Changing a minibinder against peptidoglycan-associated lipoprotein

The target, peptidoglycan-associated lipoprotein from Pseudomonadota: MRNALVLAALAASLLAACSSQPPAPEQKPAPVAAPQPAAQPMPVTQDDPNALTIANLKNPKSILSKREVFFDYDQYVVKPEFKALIEAHARFLAANPTMKMLIQGNADERGSREYNLALGQKRAEAVKKALLLLGGREDQVEAVSLGEEKPRCTSHDEDCWYQNRRDDILYSGEY

The starting binder, 76 residues long: GLFDELLAAVRSEAAREFVEQARRDLAGNPNFSPIAREIMVRNVKLLLRDAVEEAGEEAASEERYEEKMAALDELA

Co-folded model of the target and the binder:
Amino acid sequence: MRNALVLAALAASLLAACSSQPPAPEQKPAPVAAPQPAAQPMPVTQDDPNALTIANLKNPKSILSKREVFFDYDQYVVKPEFKALIEAHARFLAANPTMKMLIQGNADERGSREYNLALGQKRAEAVKKALLLLGGREDQVEAVSLGEEKPRCTSHDEDCWYQNRRDDILYSGEY
Amino acid sequence: GLFDELLAAVRSEAAREFVEQARRDLAGNPNFSPIAREIMVRNVKLLLRDAVEEAGEEAASEERYEEKMAALDELA
């Protein structure tokens, strides 16, 4: 009788080992791998980078993650190389009517502060005008100038001046 | 008024034009977001502060700076 209790204790230990190992992997895997709301999870980068989604604002493969329009010295004309970028953001705004955009115009240090405030404003307004022509609504887009007051860099060379001759596109929550 | 005195201290025509346009926009567009309004007011204050400081180098007018800046805030 005492030997049967020992055998029962060993069997219980084996059963406890089995019952204490619920397949934890089964509990974790399925849900987190499904990013797509339509049950097509594509946790890999098979997202459509051309989709007009808020997620693509931060997707490096999407044009929507590009937020900068650069200008030549003393110019506020939008160069042709930025037309596709501006069109993509305009289409995004049209597809997302509650999204708000702030365009911040910047200038490099050369010239007076007041001249550069005016130049930055014209740069921001040029991109705003293009967005509105391409489907953005007036109440979604604001254009402001930072002039030379918030430089990205302060070196006195063309590499730095180029970086400061730009508009930055910001969306709600980023400012 | 005090704003007109501030504006008269602005020697640059480009700066004066910027400030006058900003005044019209702030007064005429009630739909400015709080952040856009704040940036625009900051830009106007920056330009008027520079003008007062330039005049102060010649006329020691710093004592009225706070009155001039208060007038700018009332435009908002």

The site combines a helical stretch of the target, from Arg113 onward, with a strand carrying Glu142 to Ser145 and nearby loops. The binder's second helix rests on the helical stretch, its third helix spans both parts, and the loop between them hydrogen-bonds to target Glu142. All structures and shifts in binding described here come from computation, not experiment.

1. Q: Is the effect of Met40Lys on affinity positive, negative, or null? A: Positive, by prediction. Met40, in the binder's third helix, only grazes target Gln121, whereas lysine lies against target Val144. Binder Phe32 also comes to rest on target Glu142. Lysine may suit this partly polar spot because it pairs a hydrocarbon stem with a charged tip. This mutant becomes the best design so far.

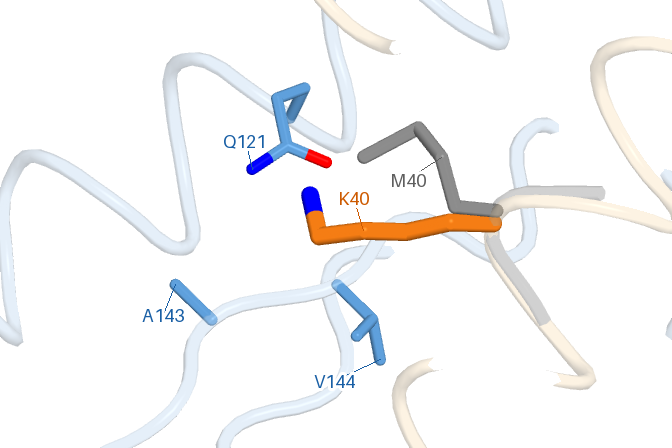
Met40Lys, with the old side chain in gray, the new one in orange, and target Gln121, Ala143 and Val144 in blue. Throughout, dashed lines are the polar contacts of just the one model drawn; only those that persist from model to model count as bonds in the text.

2. Q: For the Glu62Pro mutant, in which direction does binding move, if any? A: No directional change is predicted. Position 62 is in the binder's fourth helix, where neither glutamate nor proline keeps in contact with the target. Proline often disturbs helices, but it seems tolerated here. The change is not kept.

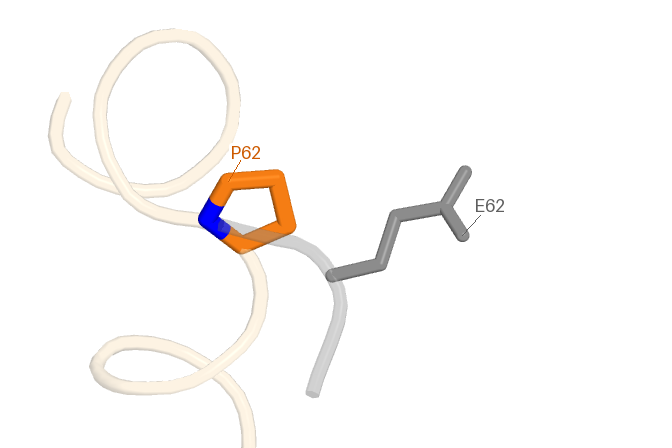
Glu62Pro, with no target residue near enough to draw.

3. Q: Might the mutant with Ile35Leu and Asn43Leu be expected to bind more poorly? A: Yes, much poorer binding is expected. In the binder's third helix, Ile35 touches target Leu102 and Tyr175, while Asn43 leans on target Leu117 and hydrogen-bonds to the backbone of target Ser145. Leucine's side chain cannot make that bond. The mutant cannot be placed reliably on the target, and this pair alone does not show which change is responsible. Both are dropped.

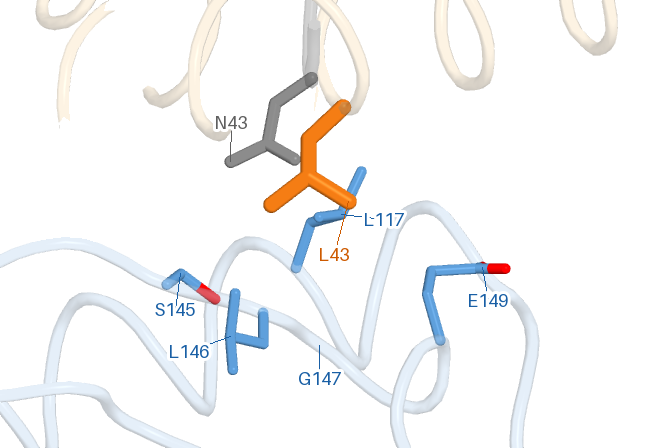
Asn43Leu beside target Leu117, Ser145, Leu146, Gly147 and Glu149.

4. Q: In which direction is Asn43Gln predicted to shift affinity? A: Downward; affinity likely drops. Glutamine still meets target Leu117, but it hydrogen-bonds to target Glu149 instead of the Ser145 backbone, and binder Leu46 leaves target Arg113 and Glu149. The longer amide may fit less well in this setting. The drop comes despite a new salt bridge from binder Glu17 to target Lys122 and new hydrogen bonds from binder Lys40 to target Gln121 and the Ala143 backbone. Asn43 stays.

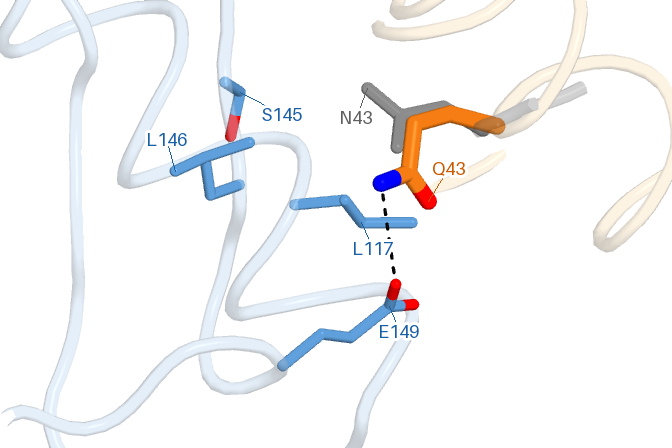
Asn43Gln beside target Leu117, Ser145, Leu146 and Glu149.

5. Q: Could you tell me how binding shifts, if at all, with Asn43Leu alone? A: It shifts sharply downward in the prediction. No dependable model of the complex emerges. Leucine is close to asparagine in size but nonpolar, so the likely cause is the loss of a hydrogen-bonding partner for the backbone of target Ser145. This change is enough to account for the third mutant's result, leaving the effect of Ile35Leu unknown. It is discarded.

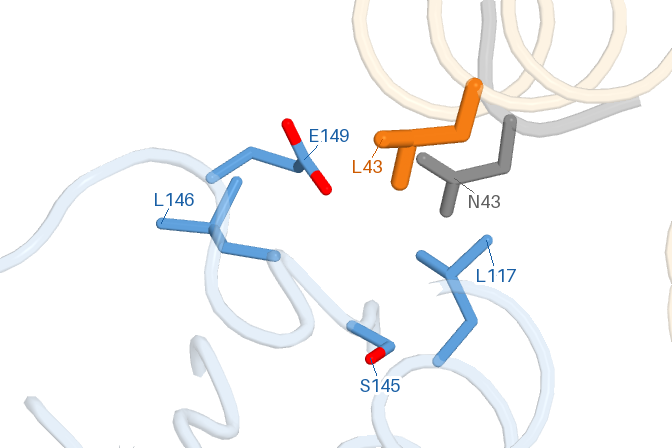
Asn43Leu with target Leu117, Ser145, Leu146 and Glu149.

6. Q: Is the effect of Ile39Leu on affinity positive, negative, or null? A: Strongly negative, as computed. Ile39, in the binder's third helix, nestles against target Val144 and Leu146, while the mutant's position on the target is uncertain. Both side chains are hydrophobic and equally large, but they branch at different carbons, which suggests that this patch needs a particular shape. Ile39 stays.

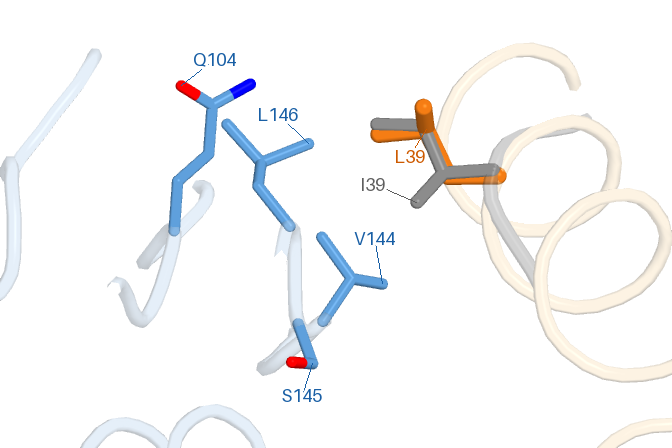
Ile39Leu with target Gln104, Val144, Ser145 and Leu146.

7. Q: For the Ile35Ser mutant, what is the direction of any change in binding? A: There is none to speak of in the prediction. Binder Ile35 reaches target Leu102 and Tyr175, and the small, polar serine keeps only Tyr175. A bulky hydrophobic group therefore seems dispensable at this end of the third helix. The best design so far keeps its isoleucine.

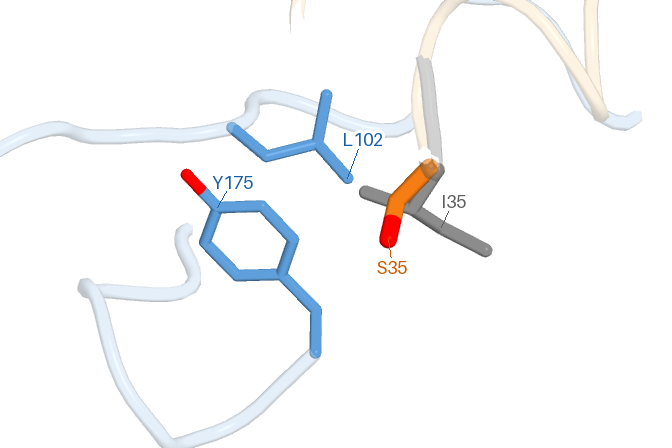
Ile35Ser with target Leu102 and Tyr175.

8. Q: Might Ala15Gly together with Asn43Leu be expected to weaken binding? A: Yes, far weaker binding is expected. Ala15, in the binder's second helix, normally sits against target Glu114. Glycine removes its methyl group, and leucine again removes the amide that bonds to target Ser145. The resulting complex is too uncertain to read contacts from. Since Asn43Leu gives a large predicted loss by itself, Ala15Gly cannot be judged. Neither is kept.

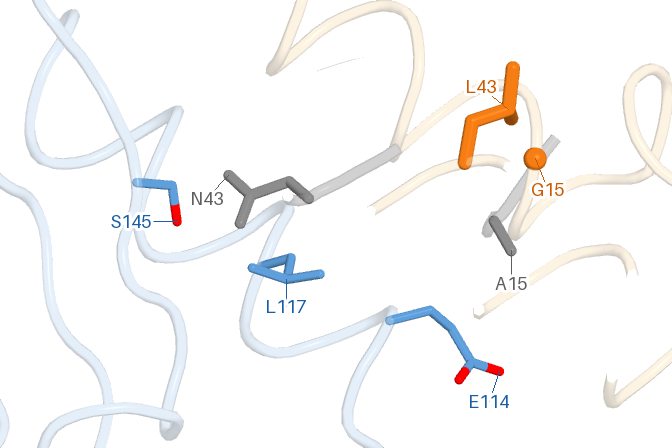
The Asn43Leu and Ala15Gly mutant laid onto the earlier design's pose, with target Glu114, Leu117 and Ser145.

9. Q: Which way is Leu46Arg predicted to move affinity? A: Upward; affinity likely rises. Leu46, in the binder's third helix, touches target Arg113 and Glu149. Arginine puts a positive charge near the positive Arg113, which does not explain a gain. The benefit may lie elsewhere: binder Ala14 and Gln21 now meet target Tyr115 and Gln121, respectively, and binder Glu17 forms a salt bridge with target Lys122, although binder Ile39 loses target Leu146. Arg46 joins Lys40 in the best design so far.

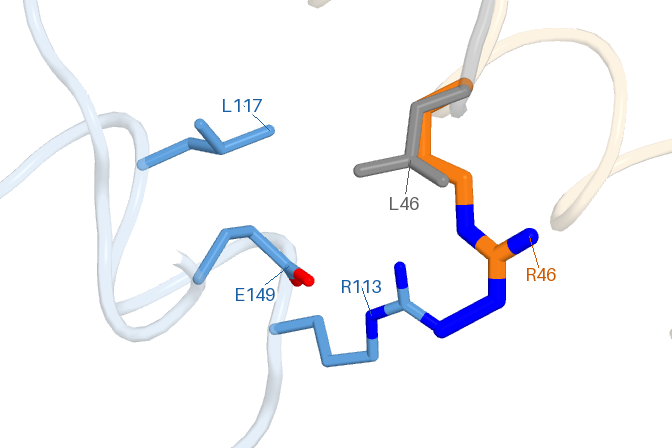
Leu46Arg with target Arg113, Leu117 and Glu149.

10. Q: Can you say how binding shifts, if at all, with Asn43Gln now that the binder has Arg46? A: It is predicted to shift downward. Glutamine keeps the contact with target Leu117 but again gives up the bond to the Ser145 backbone, and binder Gln21 parts from target Gln121. A new salt bridge between binder Arg42 and target Glu149 apparently does not make up for these losses. The change is set aside.

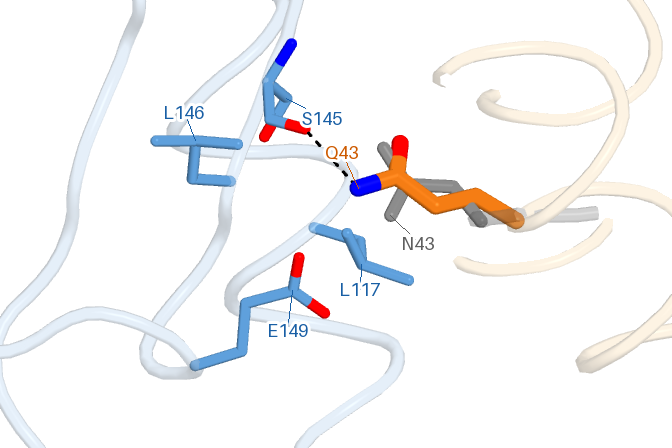
Asn43Gln among target Leu117, Ser145, Leu146 and Glu149.

11. Q: Is the joint effect of Ala15Glu and Asn43His positive, negative, or null? A: Negative, with a large predicted loss of affinity. No trustworthy bound arrangement is found. Glutamate at binder position 15 could repel target Glu114, where alanine rests, and a rigid histidine ring may not fit where binder Asn43 meets target Leu117 and Ser145. Neither change is tested alone, so either or both could be responsible. Both are dropped.

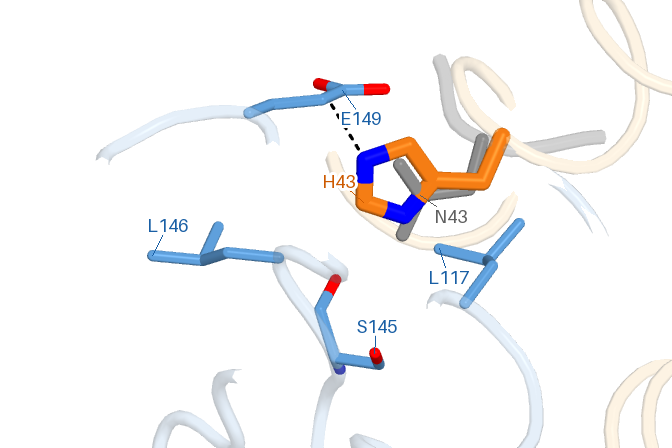
Asn43His with target Leu117, Ser145, Leu146 and Glu149.

12. Q: For the Ala60Val mutant, which way does binding go, if it moves? A: Upward: modelled binding improves. Position 60 lies in a binder loop and has no lasting contact with the target as either residue. At the interface, binder Lys40 stops touching target Val144, so the contacts do not explain the gain. Val60 is carried forward with Lys40 and Arg46.

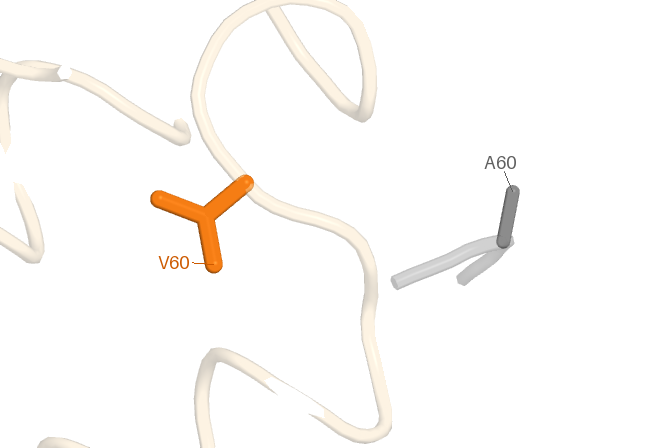
Ala60Val, with the old binder laid onto the new pose and no target residue near enough to draw.

13. Q: Might the mutant with Phe18Val and Ala36Leu be expected to bind more poorly? A: Yes, it should bind far more poorly. Phe18, in the binder's second helix, covers target Leu117 and Gln121, whereas valine meets Leu117 and Ala118. In the third helix, leucine keeps the contact of binder Ala36 with target Glu142 and adds Val144. Losing the aromatic ring may leave a gap, and leucine may crowd the strand, but the two effects cannot be separated. Neither change is kept.

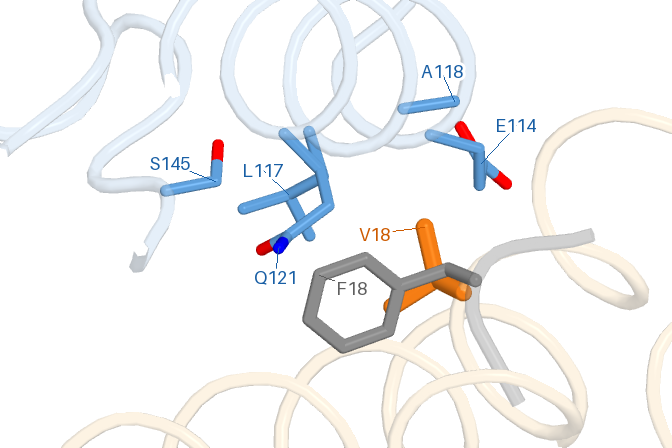
Phe18Val with target Glu114, Leu117, Ala118, Gln121 and Ser145.

14. Q: In which direction are Asn43Gln and Lys68Leu together predicted to shift affinity? A: Upward; affinity likely rises. This time binder Gln43 keeps both the contact with target Leu117 and the bond to the Ser145 backbone, while adding a hydrogen bond to target Glu149. Binder Arg42 forms a salt bridge with that glutamate as binder Arg46 loses touch with it. Position 68, in the binder's fourth helix, makes no persistent target contact before or after. Leu68 or the earlier Val60 may help glutamine settle differently, but the gain cannot be assigned to one change. Both changes enter the best design so far.

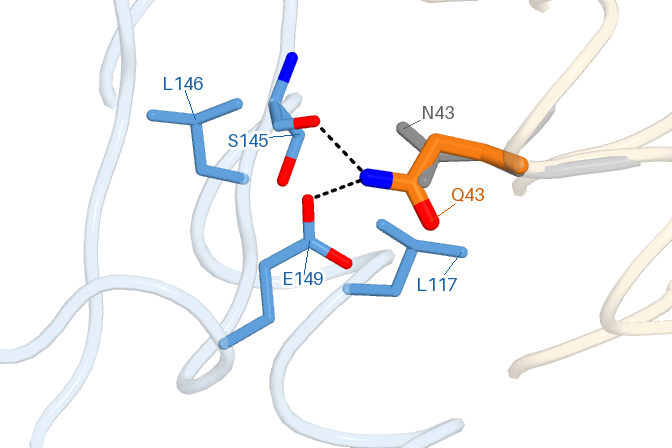
Asn43Gln near target Leu117, Ser145, Leu146 and Glu149.

15. Q: Could you tell me how binding shifts, if at all, with Asn31Ser? A: It is not predicted to shift appreciably. Asn31, in a binder loop, just brushes target Glu142, and serine makes similarly faint contact with target Lys100 and Glu142. Exchanging small polar residues at the rim probably matters little. The change is not kept.

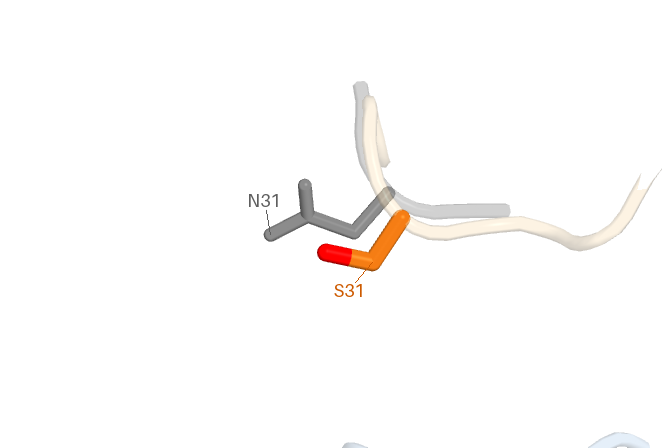
Asn31Ser, with no target residue close enough to be shown.

The best design overall carries Met40Lys, Asn43Gln, Leu46Arg, Ala60Val and Lys68Leu. It is predicted to bind far better than the starting binder, and its interface is modelled with confidence.

Its sequence: GLFDELLAAVRSEAAREFVEQARRDLAGNPNFSPIAREIKVRQVKRLLRDAVEEAGEEAVSEERYEELMAALDELA

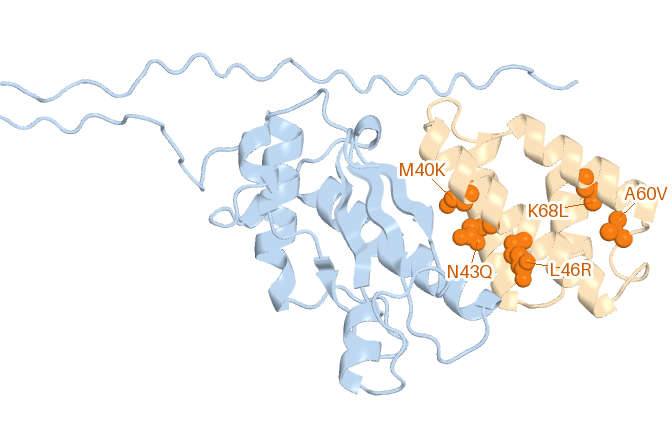
The whole final complex, with the target in pale blue, the binder in pale orange and the side chains that differ from the start as orange spheres.

What does this target want from a binder? The predictions favor an amide at binder position 43 that rests on target Leu117 and hydrogen-bonds to the Ser145 backbone. Asparagine does this, and glutamine is favored only in the design where it keeps that bond. They also favor isoleucine at binder position 39, against target Val144, and, judged as a pair, aromatic Phe18 on the target's helix and small Ala36 on its strand.

Polar contacts surround this core in the favored model. Binder Lys40 bonds to target Gln121 and the Ala143 backbone, binder Gln21 to target Gln121 and Glu125, and binder Ser33 to target Glu142. Binder Glu17, Arg42 and Asp50 form salt bridges with target Lys122, Glu149 and Arg113, respectively. Of these binder positions, only 40 is tested directly. Binder Arg46 and Val60 are also favored, perhaps indirectly, while the single changes at positions 31, 35 and 62 make little difference.

The predictions argue against leucine at binder position 39 or 43, and against the pairs Phe18Val with Ala36Leu and Ala15Glu with Asn43His.